Target: nitrate/nitrite response regulator protein from Gammaproteobacteria

Target sequence: MAILLKDMEPEDLLKALQQAAAGEMVLSEALTPVLAASLRANRATSDRDISQLTPRERDILKLIAQGLPNKMIARRLDITESTVKVHVKHMLKKMKLKSRVEAAVWVHQERIF

Starting minibinder sequence: SILRFLRTAYRYGRLAAQDAEDLGTEEARRNALYFMSEMLRMMRRYLGSREIRRYYREMERMFRRVLNQ

Predicted complex (target, then binder):
């Protein structure tokens, strides 16, 4: 993420975020190596299957993709923030994702929901 | 619209800040701080909007929290 912002002209960053607002994410050579590798790994990882998530883990992933932090997710699902953290950890591990940002990118890029 | 764009930027800033807190890695922290600082800089150009002023205040609060982590 940090390298992404350094490597992009403001106009290009603005365009990328506008596409994210429309539910689309565009991968470009100017993106940080971490983000670019995450997007390519998503296409290269043929065993990433959302059906491997529990119903609760899928709910968590949906809300992460909407940009909700732990507190709002916990309120929405009527569970504790600690429980949200556990579900996020398990979901990220099952989907071989490194972060909430990567998960949101994956959902939008692959149109999972 | 620019409002929708900055709203999305705010949402991603929240995700990055949450990653910095929960993952505890220096990479997640650096990414969150850099992203939020860039978004704050953009938002400052649009503080005529009450909605953008709200996003700015909230993101500045998150930025300080991650910075002092």
């Amino acid at each position: 993420m940090a390298i992404l912002l350094k490597d992009m002209e403001p106009e290009d960053l603005l365009k990328a975020l506008q596409q994210a607002a429309a539910g689309e994410m565009v991968l470009s050579e100017a993106l940080t190596p971490v983000l670019a590798a995450s997007l390519r790994a998503n296409r290269a990882t043929s065993d990433r299957d959302i059906s491997q998530l529990t119903p609760r883990e899928r709910d968590i992933l949906k809300l992460i993709a909407q940009g909700l932090p732990n507190k709002m997710i916990a309120r929405r699902l009527d569970i504790t923030e600690s429980t949200v953290k556990v579900h996020v950890k398990h979901m990220l591990k099952k989907m071989k994702l490194k972060s909430r940002v990567e998960a949101a990118v994956w959902v939008h890029q692959e149109r999972i929901f | 619209s620019i409002l929708r764009f900055l709203r999305t930027a705010y949402r991603y800033g929240r995700l990055a800040a949450q990653d910095a807190e929960d993952l505890g890695t220096e990479e997640a922290r650096r990414n969150a701080l850099y992203f939020m600082s860039e978004m704050l800089r953009m938002m400052r150009r649009y503080l005529g909007s009450r909605e953008i002023r709200r996003y700015y205040r909230e993101m500045e609060r998150m930025f300080r929290r991650v910075l002092n982590q």

Nothing here is measured in a lab: the structures are computed, and each effect is a model's judgment of the interface.

## Step 1: Y12V and L15I

Binder Y12 grazes target A104 and H108, while binder L15, also on helix 1, rests against target I64, G67 and R100. Is Y12V with L15I a gain-of-affinity change?

Prediction: No, expected affinity falls sharply. The binder cannot be placed reliably. Both new side chains are β-branched, which may strain the helix or fit the surface poorly, but their effects cannot be separated.

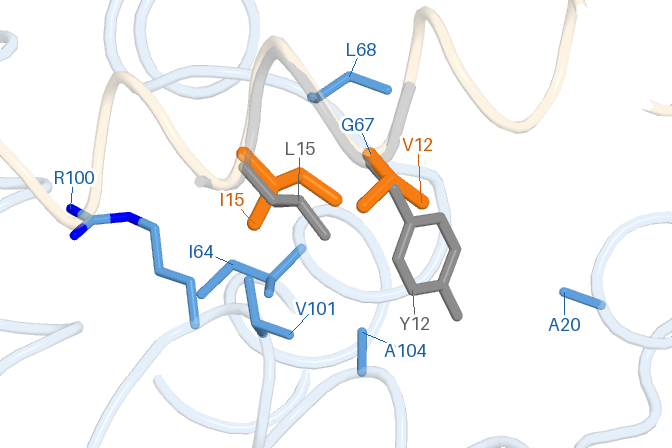
Y12V and L15I near target I64, G67, R100 and A104, with old side chains gray, new ones orange and target residues blue. These views use one predicted model apiece and draw its polar contacts as dashes; only those that persist from model to model count as bonds in the text.

## Step 2: Y34F

Binder Y34, on helix 2, has no lasting target contact. Is binding preserved, improved or reduced following Y34F?

Prediction: Preserved. The binder shifts, setting its F34 against target V34 and its R11 against target Q66. The hydroxyl seems dispensable, but the new contacts bring no clear benefit, so the parent sequence stays.

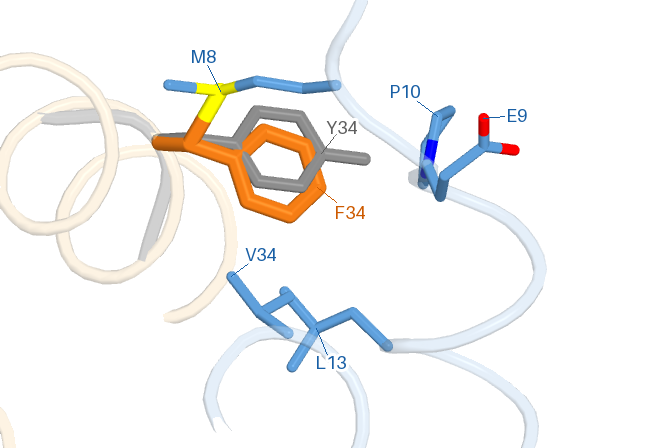
Y34F near target M8, P10, L13 and V34.

## Step 3: Y12Q and R30A

Binder Y12 lightly meets target A104 and H108; binder R30, on helix 2, has no regular partner. Would you expect Y12Q with R30A to help engagement?

Prediction: No, it should hinder engagement severely. No dependable complex emerges. Position 12 is shared with step 1, hinting that its tyrosine matters, though R30A could contribute.

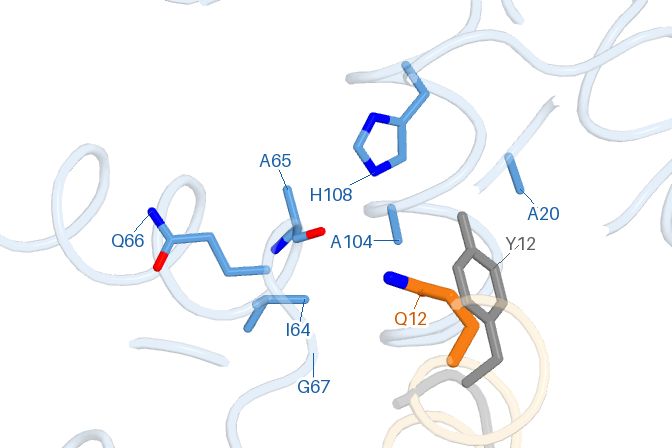
Y12Q near target I64, A104 and H108.

## Step 4: D22S

Binder D22, on helix 1, hydrogen-bonds to target N70 and forms salt bridges with target K85 and R100. What is your best estimate: does D22S strengthen, weaken or preserve binding?

Prediction: Weakens it greatly, by this estimate. The binder's placement becomes uncertain. Serine can hydrogen-bond, but probably cannot stand in for a negative charge between two basic side chains.

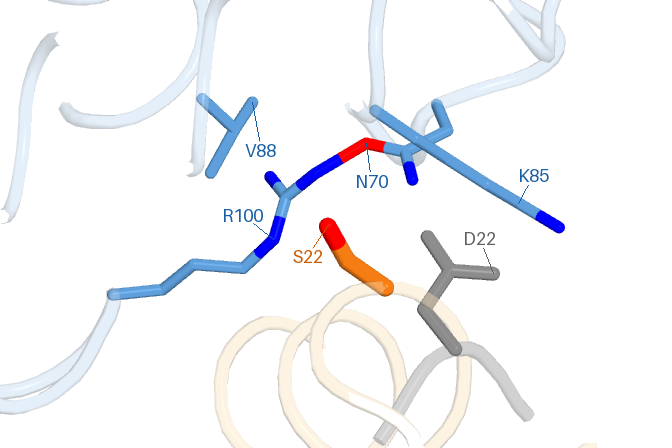
D22S near target N70, K85 and R100.

## Step 5: D22E and N31S

D22E lengthens the acid that pairs with target K85 and R100, while N31S alters a helix 2 residue with no persistent contact. Do these replacements gain affinity?

Prediction: No, modelled affinity drops steeply. No convincing arrangement is found. Charge alone may be insufficient, with the extra methylene misplacing the carboxylate, although N31S is not ruled out.

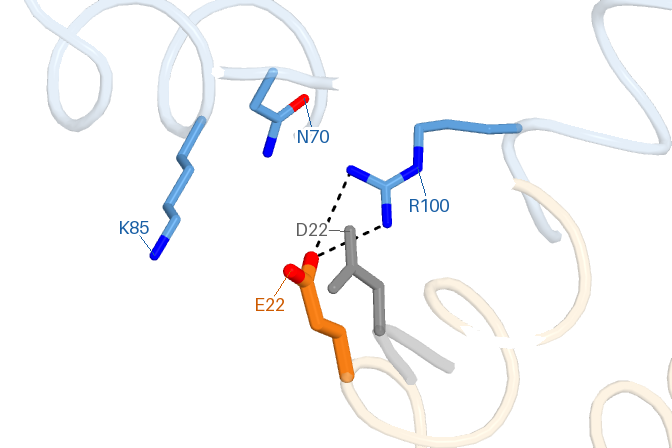
D22E near target N70, K85 and R100.

## Step 6: D22N

D22N keeps roughly the shape that fits among target N70, K85 and R100, but removes the charge. Is binding preserved, improved or reduced?

Prediction: Greatly reduced. The model cannot settle on a complex. An amide forms no salt bridges, so this close mimic points to the charge as important.

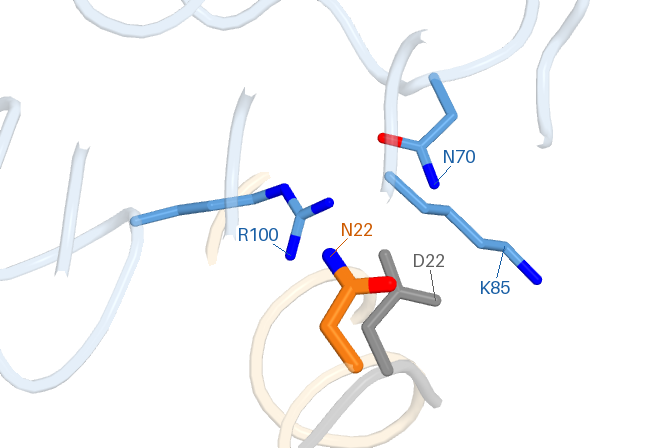
D22N near target N70, K85 and R100.

## Step 7: R4A

Binder R4, early in helix 1, holds no consistent contact. Would you expect R4A to help this binder engage the target?

Prediction: Yes, it should help. The alanine makes no lasting contact either, but the binder moves and its F5 gains target A20 and L27. Removing a long, charged neighbor may let that ring settle onto nonpolar surface. R4A enters the parent sequence.

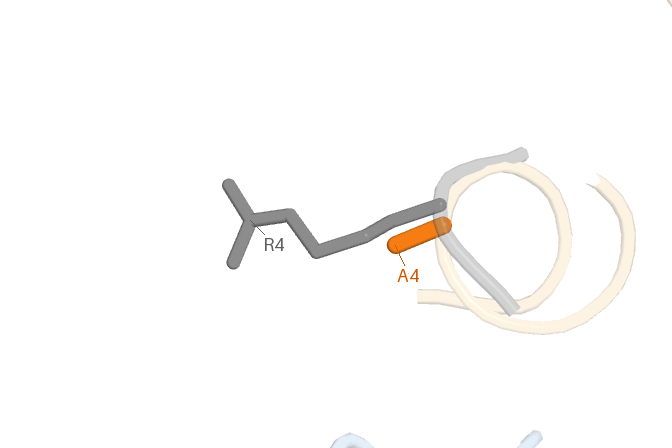
R4A, with no target residue near enough to draw.

## Step 8: R11F and E60R

Binder R11, on helix 1, brushes target Q66 and G67; binder E60, on helix 3, has no stable partner. By your estimate, does R11F with E60R strengthen, weaken or preserve binding?

Prediction: Preserves it, by this estimate. The new ring only skims target G67. As the binder shifts, its F5 loses target A20 and L27 and its M39 loses target L17, suggesting these contacts are dispensable. Neither replacement is kept.

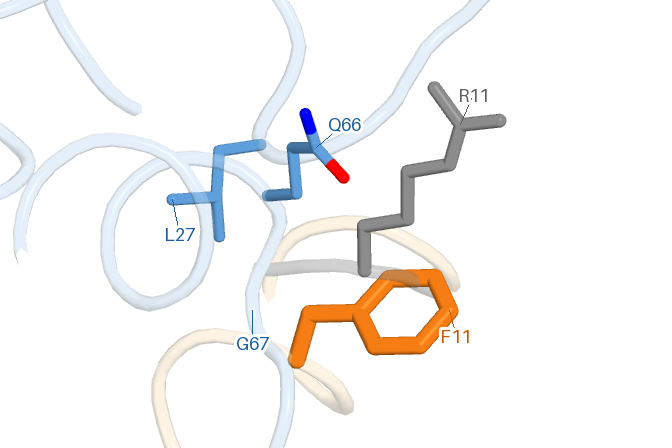
R11F near target L27, Q66 and G67.

## Step 9: Y12A and M42F

In the current parent sequence, binder Y12 nestles against target L31, V101, A104 and V105, and M42, on binder helix 2, meets target L17. Is Y12A with M42F a gain-of-affinity change?

Prediction: No, computed affinity is far lower. No trustworthy placement remains. Alanine would leave the nonpolar patch under the tyrosine uncovered, a plausible cause, though M42F may add to the loss.

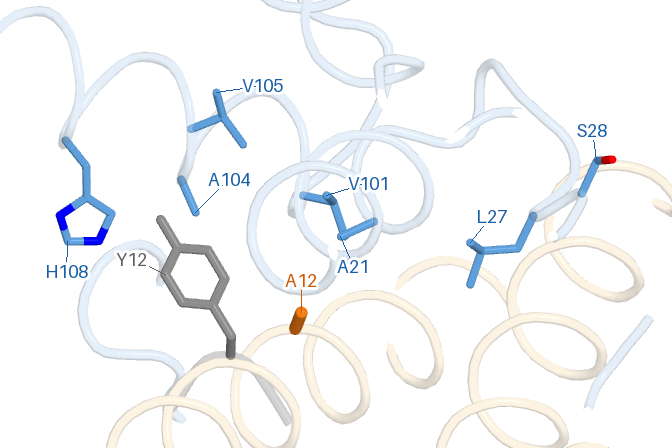
Y12A near target V101, A104, V105 and H108.

## Step 10: E60R

E60R alone reverses a helix 3 charge that has no sustained contact with the target. Is binding preserved, improved or reduced?

Prediction: Preserved. The arginine finds no partner, and binder M39 loses target L17 without evident cost. Charge here seems unimportant, which suggests R11F is also roughly neutral in step 8. The parent sequence stays.

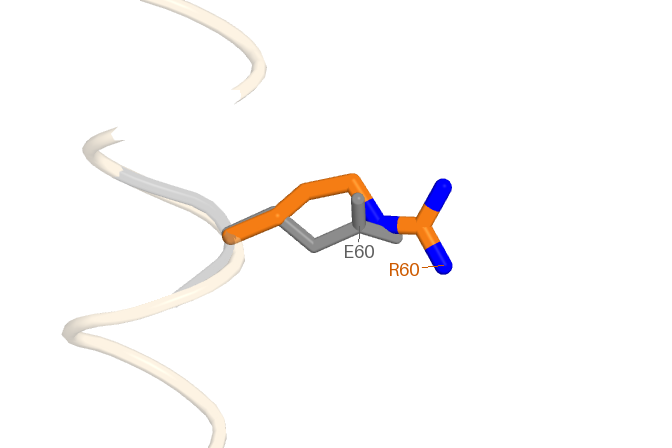
E60R, with no target residue within drawing range.

## Step 11: T8Y and D22M

Binder T8, on helix 1, lacks a regular contact, while binder D22 engages target N70, K85 and R100. Would you expect T8Y with D22M to help?

Prediction: No, it should hinder engagement badly. The bound arrangement is left in doubt. Methionine cannot supply the salt bridges, a likely cause given steps 4 and 6; the effect of T8Y is unresolved.

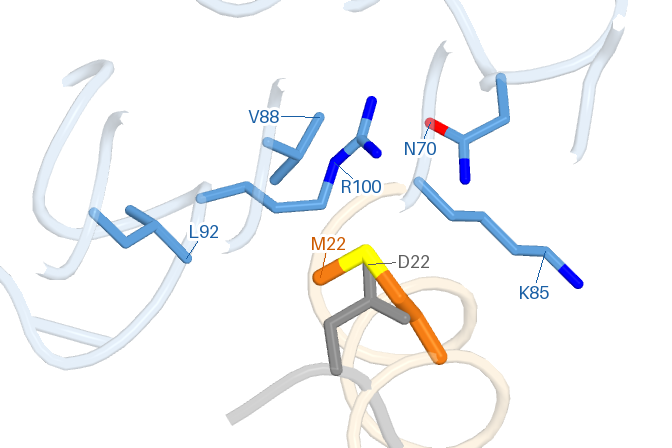
D22M near target N70, K85, V88 and R100.

## Step 12: Y12F and R14K

Binder Y12 covers target L31, V101, A104 and V105. Nearby binder R14 hydrogen-bonds to the backbone of target G67 and lies against target P69. Would you estimate that Y12F with R14K strengthens, weakens or preserves binding?

Prediction: Weakens it greatly, by this estimate. Though both replacements are conservative, no reliable complex results. The loss may reflect the missing tyrosine hydroxyl, the missing guanidinium, or both.

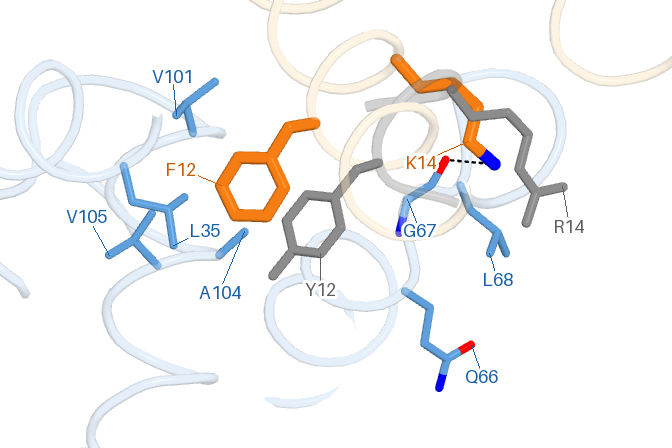
Y12F and R14K near target G67, V101, A104 and V105.

## Step 13: M39W and M42F

Binder M39 and M42, on helix 2, both lean on target L17. Does M39W with M42F gain affinity?

Prediction: No, it reduces expected affinity. Binder W39 meets target L31 instead, while binder F42 retains target L17. Rigid rings may fit less easily than flexible methionines. The loss is milder than in step 9, which further implicates Y12A there.

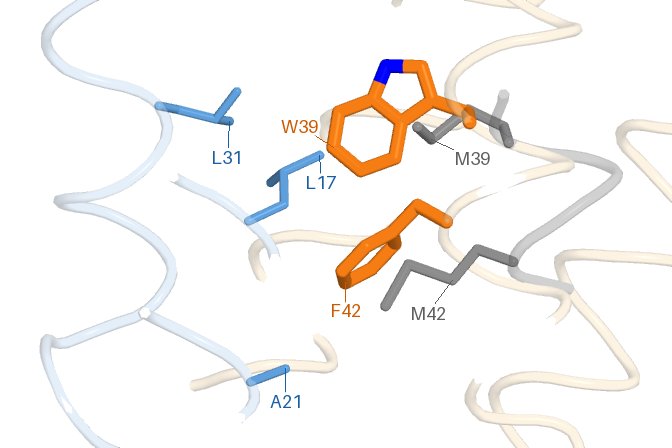
M39W and M42F near target L17, A21 and L31.

## Step 14: Y34E

Binder Y34 now lies against target L13. Is binding preserved, improved or reduced following Y34E?

Prediction: Reduced. The glutamate contacts target A2 instead, binder E38 gains target L5, and binder M39 loses target L17. A charged group probably suits this largely nonpolar neighborhood less well than a ring does.

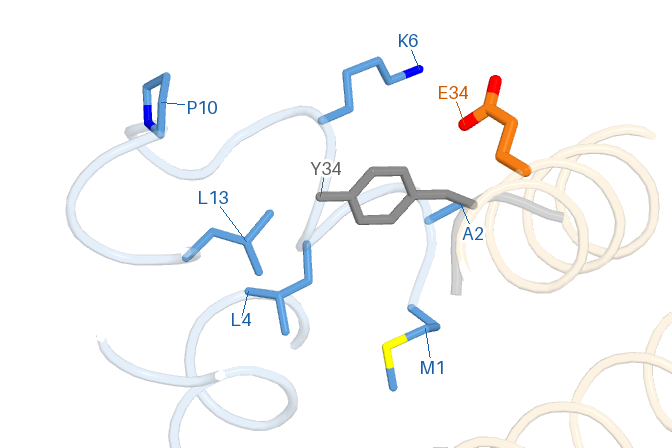
Y34E near target A2, K6, P10 and L13.

## Step 15: R14Q and L67R

Binder R14 bonds to the target's G67 backbone and rests on its P69; binder L67, on helix 3, has no lasting contact. Would you expect R14Q with L67R to help?

Prediction: No, engagement seems unaffected. Glutamine only grazes those residues, and binder M39 loses target L17. New contacts in the shifted complex may compensate: binder R11 hydrogen-bonds to the target's Q66 backbone, and binder I2 and M42 reach target L17 and L5, respectively. Binder R14 thus looks replaceable, casting suspicion on Y12F in step 12. The parent sequence stays.

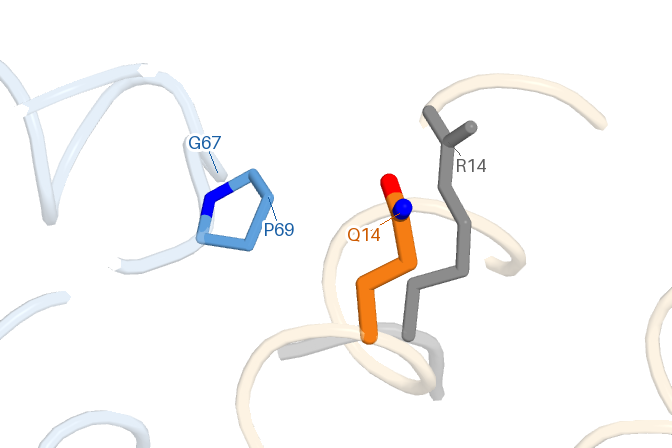
R14Q near target G67 and P69.

## Step 16: D22G and E27K

Binder D22 links target N70, K85 and R100, while E27, on binder helix 2, just reaches target L5. What is your estimate for D22G with E27K: stronger, weaker or preserved binding?

Prediction: Much weaker, by this estimate. The binder has no well-defined placement. Glycine removes the carboxylate and tends to loosen helices, either of which could explain this; the share due to E27K is unknown.

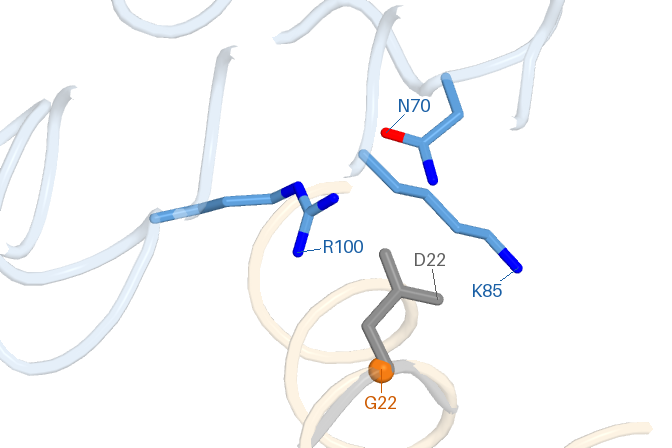
D22G near target N70, K85 and R100.

## Step 17: T8S and Y34V

Binder T8 has no persistent partner, and binder Y34 contacts target L13. Is T8S with Y34V a gain-of-affinity change?

Prediction: Yes, modelled affinity improves. Neither new residue holds a target contact, and binder F5 loses target L27 as the binder moves, so contacts do not explain the gain. Smaller side chains may permit better seating. Both replacements enter the parent sequence.

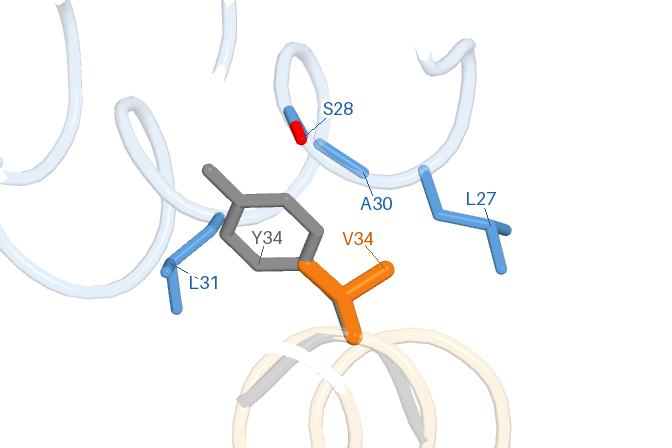
Y34V near target L27, S28, A30 and L31.

## Step 18: S8T and R11L

S8T restores threonine at a position without regular contact, and R11L replaces the arginine that skims target Q66 and G67. Is binding preserved, improved or reduced?

Prediction: Improved. The binder shifts, yet leucine touches the same residues just as lightly, so the contacts offer little explanation. Shedding a positive charge near the interface may help, but neither replacement is isolated. Both are kept.

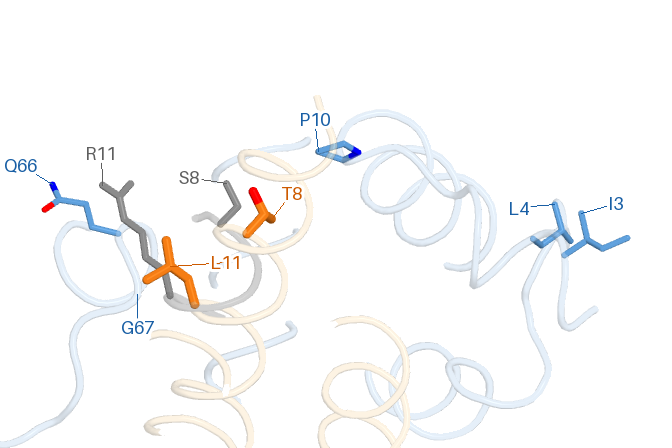
S8T and R11L near target I3, L4, P10, Q66 and G67.

## What the predictions favor

The best design carries R4A, R11L and Y34V. It ranks far above the start, and its interface is predicted with confidence.

Final sequence: SILAFLRTAYLYGRLAAQDAEDLGTEEARRNALVFMSEMLRMMRRYLGSREIRRYYREMERMFRRVLNQ

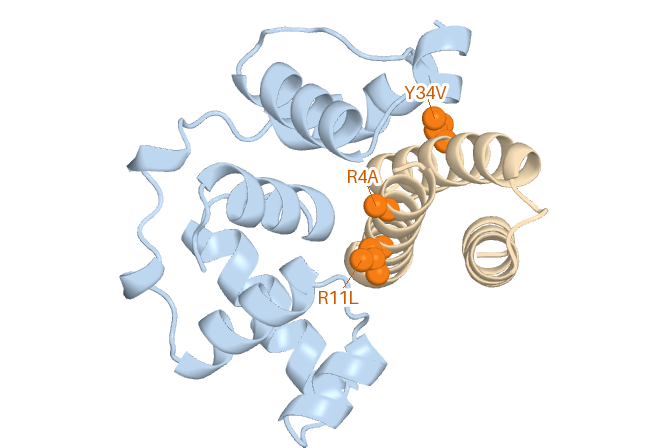
The final complex, with the target pale blue, the binder pale orange and side chains that differ from the start as orange spheres.

The predictions favor an interface carried by binder helix 1. Position 22 wants aspartate, facing target N70, K85 and R100; every variant that replaces it fares far worse. The same holds for tyrosine at binder position 12, over target V101, A104 and V105, although it is never changed alone. Leucine is the safer choice at binder position 15, against target I64, G67 and R100.

Binder D19 forms a salt bridge with target R100 and bonds to the backbone of target R100 and V101, while binder Q18 bonds to the target's N70 backbone. Binder F5 covers target M8 and L13, and binder L23 meets target S99. These positions are never varied, so their importance rests on the modelled structure alone. Binder R14 bonds to the target's G67 backbone but appears more negotiable.

Around this core, the predictions favor alanine at binder position 4 and, less certainly, leucine at 11 and valine at 34. They discourage glutamate at 34, paired aromatics in place of binder M39 and M42, and above all disturbing binder Y12 or D22, even with close chemical relatives.